Interviewer: How does this 91-residue minibinder sit on the peptidyl-prolyl isomerase Pin1?

Target sequence: MSSEKVRASHILIKHQGSRRKSSWKDPDGSLISATTRDDAVSQLQSLRQELLSDPASFSDLASRHSHCSSAKRGGDLGPFGRGQMQKPFEEATFALKVGEISDIVDTDSGVHIIKRTG

Starting design: QVVEFDFPAEPMERELERNGVRVRERRRGRVRDFTVEIRPGVRVRLRFSDDGLTVESASPGAADYDLDIEAFRELDEDDNDVRIRIEHRRR

Predicted starting complex, target first:
């Protein structure tokens, strides 16, 4: 297969270690700068538990909680191939079956959960 | 030596410079082309697309350098910002 692509949505929670410490939810970054990585992971674990019992809610939860601008699109990142994303994000996404939701993924943007949609 | 550049999603061609390294972006639709100049005569042309980053050409002076160039979409702010990270060392 010459050019394999996936499609995914994600929820990003930033924390004090994130490379860029601002967000549409926290424009001055004061909340992000006060959030430890463990706090961010705990928040995502709670969201993931919700998603395991109601996977259809991914879009709604992303719109409400994700620090990424894709929150405006329910977390949708559109299609992408290998080489477009940070390696941990790429590897986690390509390992998912369509419809699956990842474990917590760590990048220098923050912590993510990923749903493969295509 | 490591330098990083953030190129905004906005549809505007830019040239950024940091630590003597210059990077110029040219847009063609969804494809983002970059020319990296480490120093005069040391240039690499790159293409960033849905298939990732590819090297399109390199000037002869680039052979004198070990280059590690990465690009990826930022997953936080404007979701089509592109980060370019360049690590270079003279051979």
């Amino acid at each position: 297969m010459s050019s394999e692509k996936v499609r995914a949505s994600h929820i990003l929670i930033k924390h004090q270690g994130s490379r860029r410490k601002s967000s549409w939810k926290d424009p001055d970054g004061s909340l992000i700068s006060a959030t430890t990585r463990d706090d961010a992971v705990s928040q995502l674990q709670s969201l993931r538990q919700e998603l395991l019992s109601d996977p259809a809610s991914f879009s709604d939860l992303a719109s409400r909680h994700s620090h990424c601008s894709s929150a405006k699109r329910g977390g949708d990142l559109g299609p992408f191939g290998r080489g477009q994303m940070q390696k941990p994000f790429e590897e986690a996404t390509f390992a998912l079956k369509v419809g699956e939701i990842s474990d917590i993924v760590d990048t220098d943007s923050g912590v993510h959960i990923i749903k493969r949609t295509g | 030596q490591v330098v990083e550049f953030d190129f905004p999603a906005e549809p505007m061609e830019r040239e950024l410079e940091r630590n003597g390294v210059r990077v110029r972006e040219r847009r063609r639709g969804r494809v983002r082309d970059f020319t990296v100049e480490i120093r005069p005569g040391v240039r690499v042309r790159l293409r960033f697309s849905d298939d990732g980053l590819t090297v399109e050409s390199a000037s002869p002076g680039a052979a004198d350098y070990d280059l590690d160039i990465e690009a990826f979409r930022e997953l936080d702010e404007d979701d089509n910002d592109v980060r370019i990270r360049i690590e270079h060392r003279r051979r």

Designer: Binder Arg73 forms a backbone hydrogen bond with Pin1's Gln84, and binder Leu75 nestles among Pin1's Leu77, Met85, Phe89 and His112. Acidic side chains meet Pin1's Lys14, Arg19, Arg20 and Arg73. All structures and binding effects here are computed, not measured.

Interviewer: Is the S49T+E77I variant predicted to bind worse than the starting design?

Designer: Yes, far worse. Binder Thr49 keeps the backbone hydrogen bond to Pin1's Gln84, but binder Ile77 loses the glutamate's bonds to Pin1's Ser22 and Ser69. That may loosen the loop, though neither mutation is tested alone.

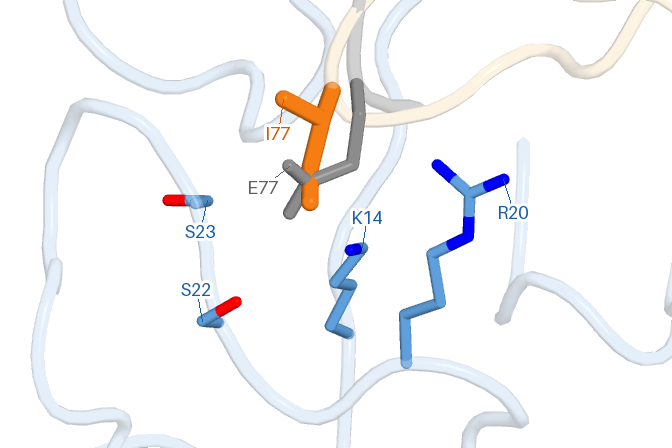
E77I is shown with the old side chain gray, the new one orange, and Pin1's Lys14, Arg20, Ser22 and Ser23 blue. In every panel, a dashed line is a polar contact in that particular model; a bond that most other predictions lack is treated as absent in the text.

Interviewer: Should I expect F72Q+D81Y+R83E to leave binding intact, or change it?

Designer: Expect a change for the worse. Binder Gln72 loses contact with Pin1's Met85, and binder Tyr81 touches Pin1's Arg20 without the former salt bridge. Binder position 83 switches its salt bridge from Pin1's Asp108 to Arg19, apparently too little compensation.

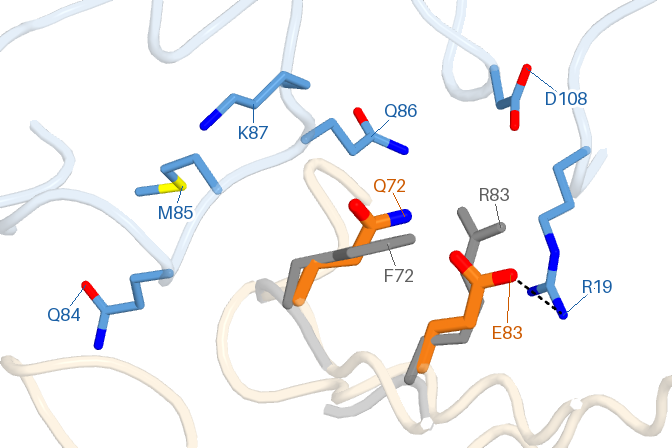
F72Q and R83E are shown with Pin1's Arg19, Met85, Gln86 and Asp108.

Interviewer: Is predicted binding lower or higher after F72L+L75I+D78Y?

Designer: Much lower, with no reliable placement of the binder. Its Phe72 and Leu75 both lie against Pin1's Met85 beforehand, so reshaping them may spoil the fit, though D78Y could contribute.

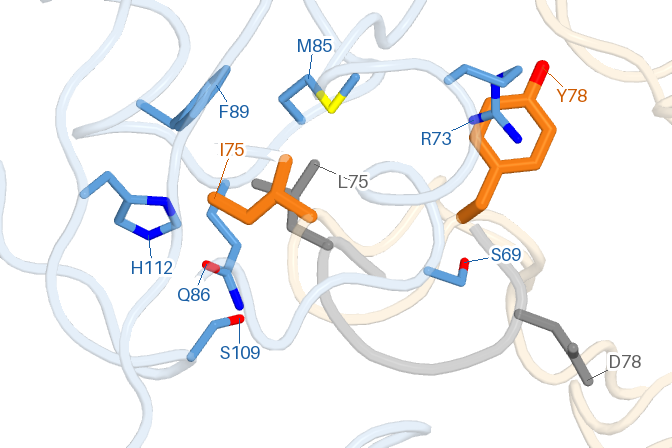
L75I and D78Y are shown with Pin1's Ser69, Met85, Phe89 and His112.

Interviewer: Does E4L+L53F+E74F bind worse than the current lead in the model?

Designer: Yes, far worse, and its position is uncertain. Binder Glu4 and Glu74 each form a salt bridge with Pin1's Arg19, which hydrophobic replacements cannot do.

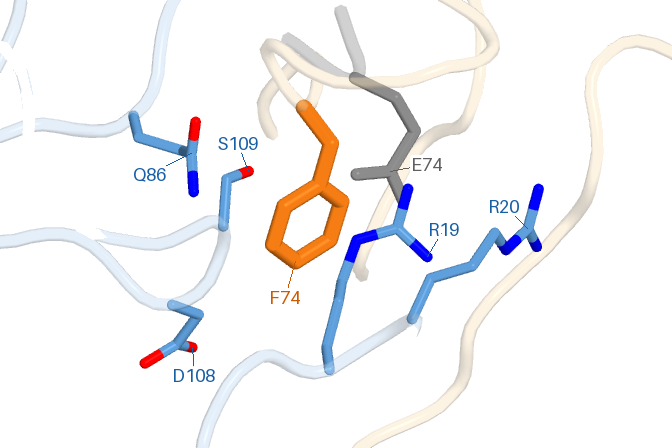
E74F is shown with Pin1's Arg19, Arg20 and Gln86.

Interviewer: Should I expect A71Q+E74Y to preserve binding or alter it?

Designer: Expect it to weaken sharply. Binder Tyr74 rests against Pin1's Arg19 and Gln86, giving up the glutamate's salt bridge. The binder shifts, and its Glu4 and Asp6 also lose their bridges to that arginine, suggesting these charges help set its orientation.

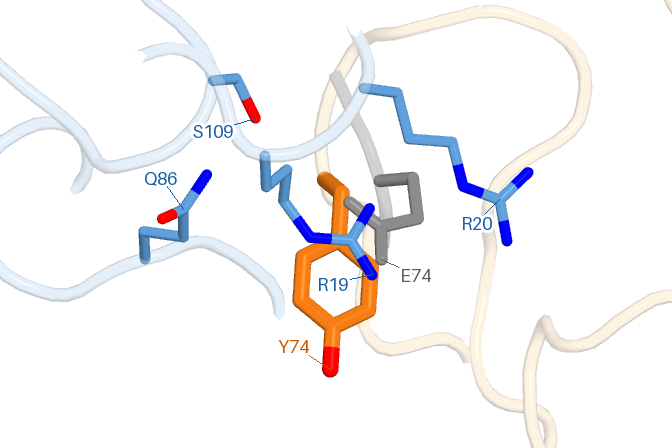
E74Y is shown with Pin1's Arg19, Arg20, Gln86 and Ser109.

Interviewer: Is computed binding lower or higher with A71G+L75T+D76N?

Designer: Far lower, without a dependable pose. Threonine offers less hydrophobic surface than binder Leu75, and asparagine lacks the charge that pairs binder Asp76 with Pin1's Lys14 and Arg20. Either loss could matter, as could glycine's flexibility in a strand.

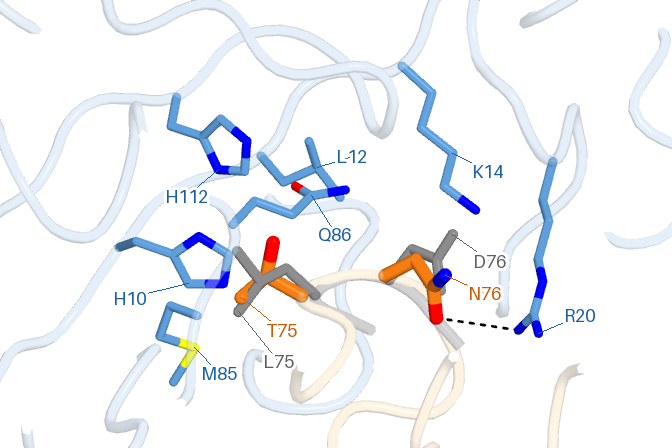
L75T and D76N are shown with Pin1's Lys14, Arg20, Met85 and His112.

Interviewer: Is E4Y+F48K predicted to be worse than the current lead?

Designer: Yes, by a wide margin, and the model cannot place it reliably. The mutations remove the charge binder Glu4 offers Pin1's Arg19 and the ring binder Phe48 lays against Pin1's Gln84. Their effects cannot be separated.

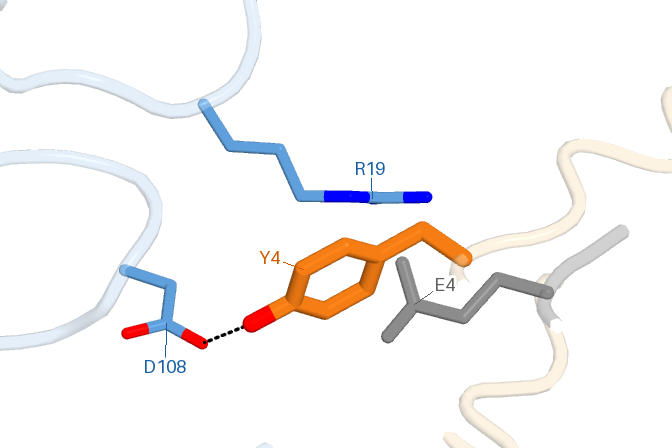
E4Y is shown with Pin1's Arg19 and Asp108.

Interviewer: Would R73D+E77Y+R83Y leave predicted binding intact?

Designer: No, it falls steeply, leaving the new contacts unclear. Beforehand, binder Arg73 hydrogen-bonds to the backbone of Pin1's Leu77, binder Glu77 bonds to Pin1's Ser22, and binder Arg83 pairs with Pin1's Asp108. The replacements probably disrupt these links.

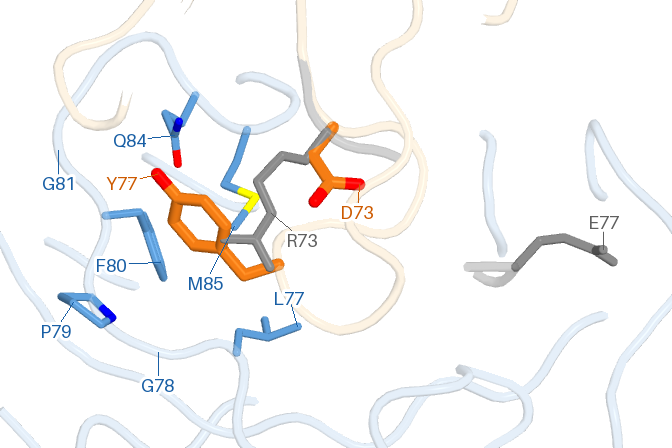
E77Y and R73D are laid onto the earlier design's pose, with Pin1's Leu77, Gln84 and Met85.

Interviewer: Does modelled binding go down or up after S49T+D51L+D76F?

Designer: Far down, and no trustworthy pose emerges. Phenylalanine cannot reproduce binder Asp76's salt bridges to Pin1's Lys14 and Arg20, a plausible cause, though the accompanying mutations may share the blame.

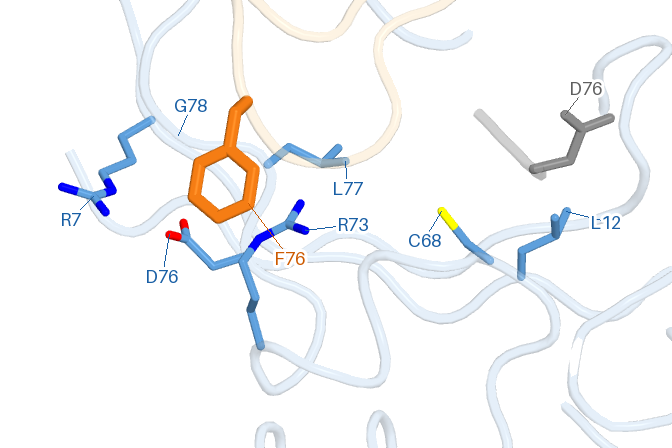
D76F is laid onto the earlier design's pose, with Pin1's Leu12, Cys68, Arg73 and Leu77.

Interviewer: Is F72W+E74W a worse binder in the predictions?

Designer: Yes, it is worse. Binder Trp72 still covers Pin1's Met85 and Gln86, and binder Trp74 lies against Pin1's Arg19, Gln86 and Asp108. But binder positions 4 and 74 lose their salt bridges to that arginine, and a new one from binder Asp76 seems insufficient.

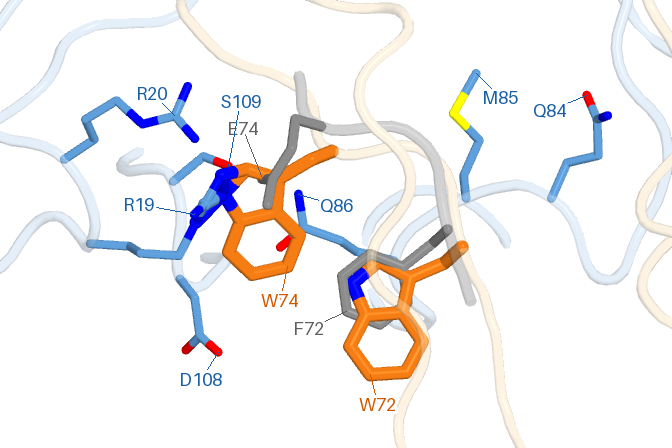
E74W and F72W are shown with Pin1's Arg19, Met85, Gln86 and Asp108.

Interviewer: Should I expect D51A+L75F+D78S to leave binding intact, or change it?

Designer: Expect it to stay about the same, so the starting design remains the current lead. Binder Phe75 keeps the leucine's partners and also reaches Pin1's His10, Cys68 and Ser109, while binder Glu77 loses its bond to Pin1's Ser22. The pocket seems to accept a larger hydrophobic group, without a net gain here.

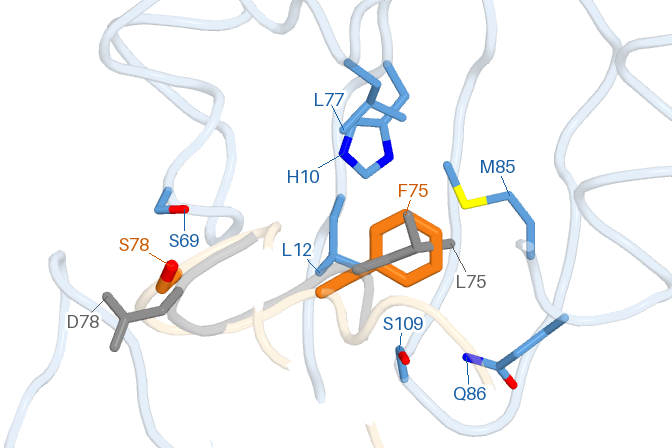
L75F and D78S are shown with Pin1's His10, Ser69, Leu77 and Met85.

Interviewer: Is predicted binding lower or higher after D50H+D51Q+E77Y?

Designer: Much lower, with the binder's placement unresolved. Its Asp50 originally bonds to Pin1's Gly81 through the backbone, and its Asp51 only grazes the target. Losing binder Glu77's hydrogen bonds, or so much negative charge near a basic surface, may be responsible.

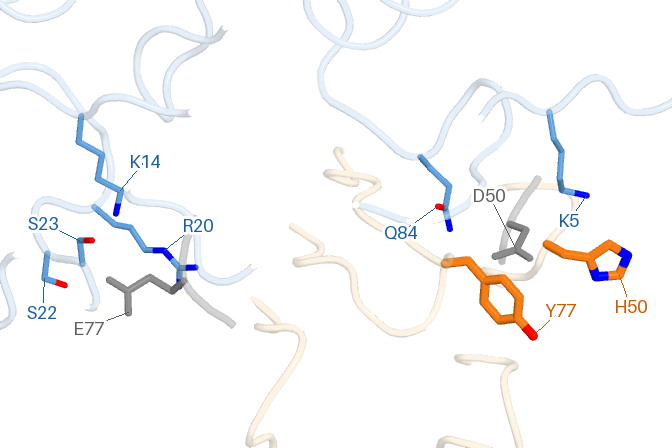
E77Y and D50H are laid onto the earlier design's pose, with Pin1's Lys5, Lys14, Arg20 and Ser22.

Interviewer: Does F72A+L75T fare worse than the current lead?

Designer: Yes, predicted binding is far worse, with no convincing pose. Both mutations shrink binder side chains that cover the patch around Pin1's Met85, probably leaving it poorly filled.

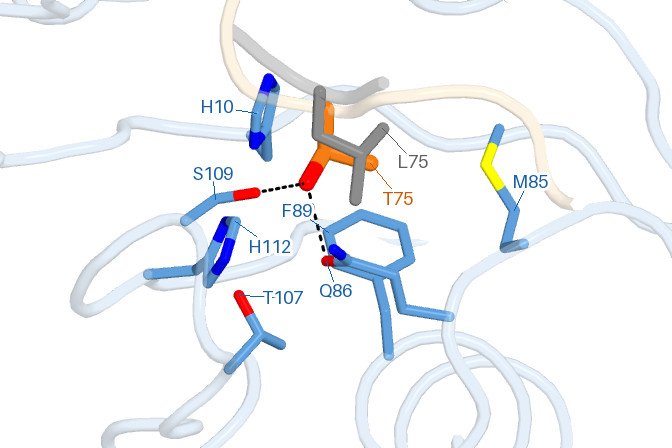
L75T is shown with Pin1's Met85, Phe89 and His112.

Interviewer: Would you expect G52L+A71L+D76E to preserve binding or change it?

Designer: I would expect a large loss, and the geometry is uncertain. Glutamate keeps binder Asp76's charge but may be too long for its place by Pin1's Lys14 and Arg20. The leucines could also crowd spots where small binder residues skim Pin1's Gly83.

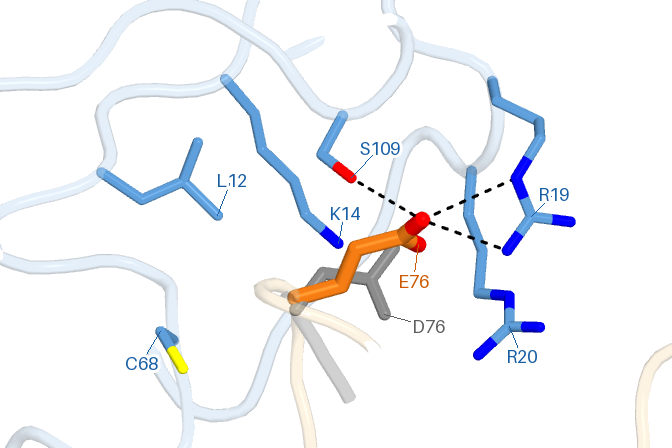
D76E is shown with Pin1's Lys14, Arg19, Arg20 and Cys68.

Interviewer: Is computed binding lower or higher after E77D+D78T?

Designer: Higher, and this becomes the current lead. Binder Asp77 trades the glutamate's bonds to Pin1's Ser22 and Ser69 for contact with Pin1's Cys68 and a salt bridge to Pin1's Arg73. Binder position 78, previously hardly engaged, now hydrogen-bonds to Pin1's Arg20 and, through its backbone, Ser69. The pair seems to seat the loop better.

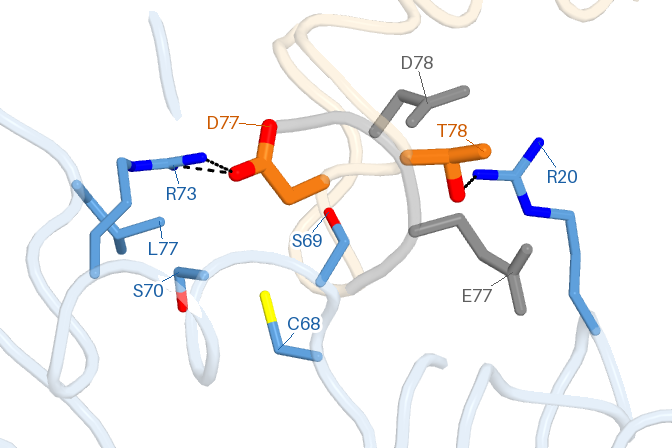
E77D and D78T are shown with Pin1's Arg20, Cys68, Ser69 and Arg73, the old binder laid onto the new pose.

Interviewer: Does adding G61A+R73H make predicted binding worse?

Designer: No, it is about equivalent, and is not kept. Binder His73 retains the backbone bond to Pin1's Gln84 and leans against that residue, but loses the arginine's bond to Pin1's Leu77. Those changes may cancel. Binder position 61 makes no lasting contact either way.

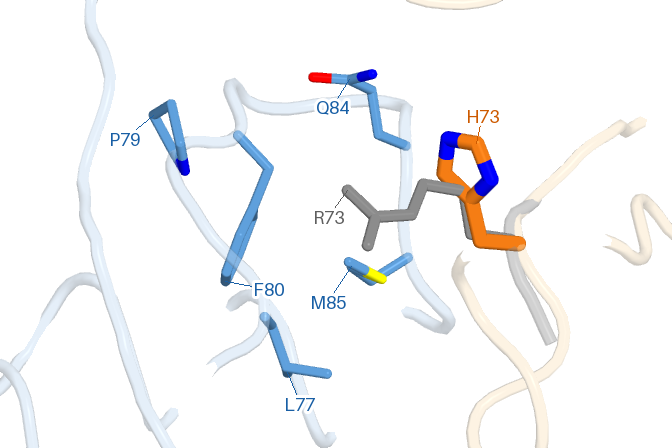
R73H is shown with Pin1's Leu77, Gln84 and Met85.

Interviewer: Should I expect E25Q+F34Y+R73H to leave binding intact, or change it?

Designer: Expect a change for the better, and all three mutations join the current lead. Binder His73 again keeps the backbone bond to Pin1's Gln84, while binder Thr78 gains contact with Pin1's Met85 and binder Asp81 settles against Pin1's Arg20. Binder positions 25 and 34 have no persistent target contact, and the previous variant also has R73H, so the contacts do not clearly explain the gain.

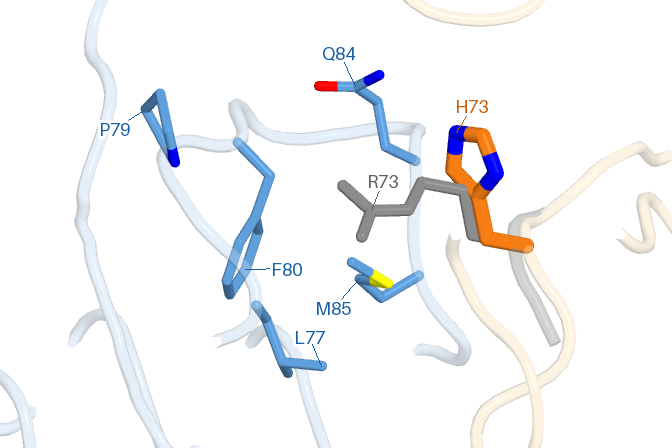
R73H is shown with Pin1's Leu77, Phe80, Gln84 and Met85.

Interviewer: Is modelled binding lower or higher with D79N+R83T?

Designer: Far lower. Binder Asn79 loses the salt bridge to Pin1's Arg73. Binder Thr83 hydrogen-bonds to Pin1's Arg19 but gives up the bridge to Pin1's Asp108. Those losses apparently outweigh removing a positive charge beside an arginine.

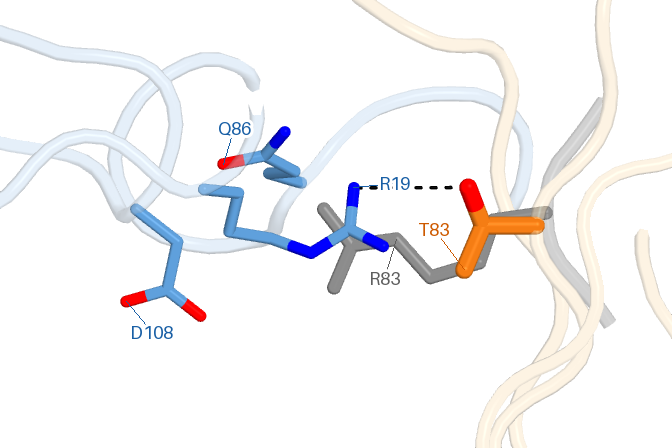
R83T is shown with Pin1's Arg19, Gln86 and Asp108.

Interviewer: Is D6E+E74W+D77N predicted to bind worse than the current lead?

Designer: Yes, far worse, with no credible placement. Tryptophan removes the charge binder Glu74 presents to Pin1's Arg19. The other mutations may disturb binder Asp6's bridges to Pin1's Arg19 and Arg20, and the bond binder Asp77 now makes to Pin1's Ser69.

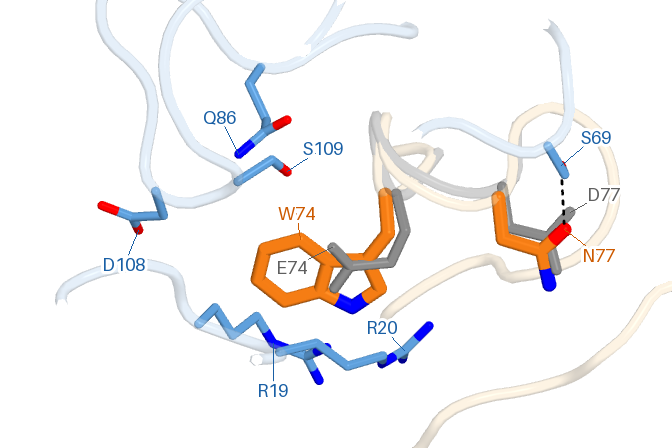
D77N and E74W are shown with Pin1's Arg19, Arg20 and Ser69.

Interviewer: Which design comes out best overall?

Designer: The one carrying E25Q+F34Y+R73H+E77D+D78T. It is predicted to bind far better than the start, with a confidently modelled interface.

Final sequence: QVVEFDFPAEPMERELERNGVRVRQRRRGRVRDYTVEIRPGVRVRLRFSDDGLTVESASPGAADYDLDIEAFHELDDTDNDVRIRIEHRRR

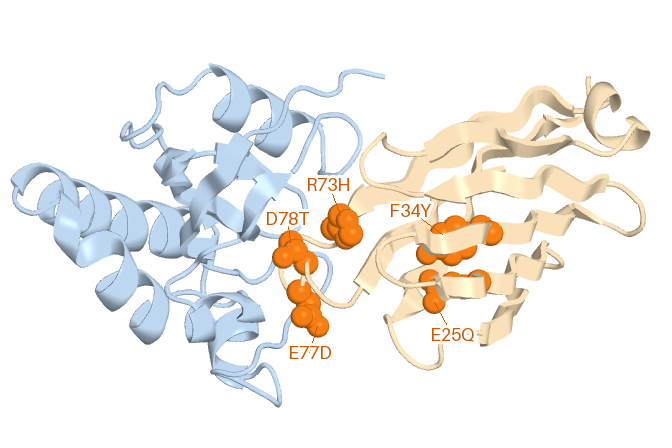
The final complex shows Pin1 in pale blue and the binder in pale orange, with side chains that differ from the start as orange spheres.

Interviewer: What does Pin1 want from a binder?

Designer: The predictions favor a hydrophobic center surrounded by acids. On the binder, that means an aromatic residue at 72 and leucine or phenylalanine at 75, around Pin1's Met85, with binder Phe48 against Pin1's Gln84. Binder position 73 supplies a backbone bond with either arginine or histidine.

They favor binder acids at 4, 6, 74, 76 and 81 facing Pin1's Lys14, Arg19 and Arg20, binder Asp79 facing Pin1's Arg73, and binder Arg83 facing Pin1's Asp108. The binder's loop does best with Asp77 and Thr78 together.

Because the mutations come in groups, each position's role is an inference. Still, the predictions argue against shrinking the hydrophobic anchors, neutralizing the paired charges, or putting bulky, uncharged side chains at binder positions 74, 76 and 77.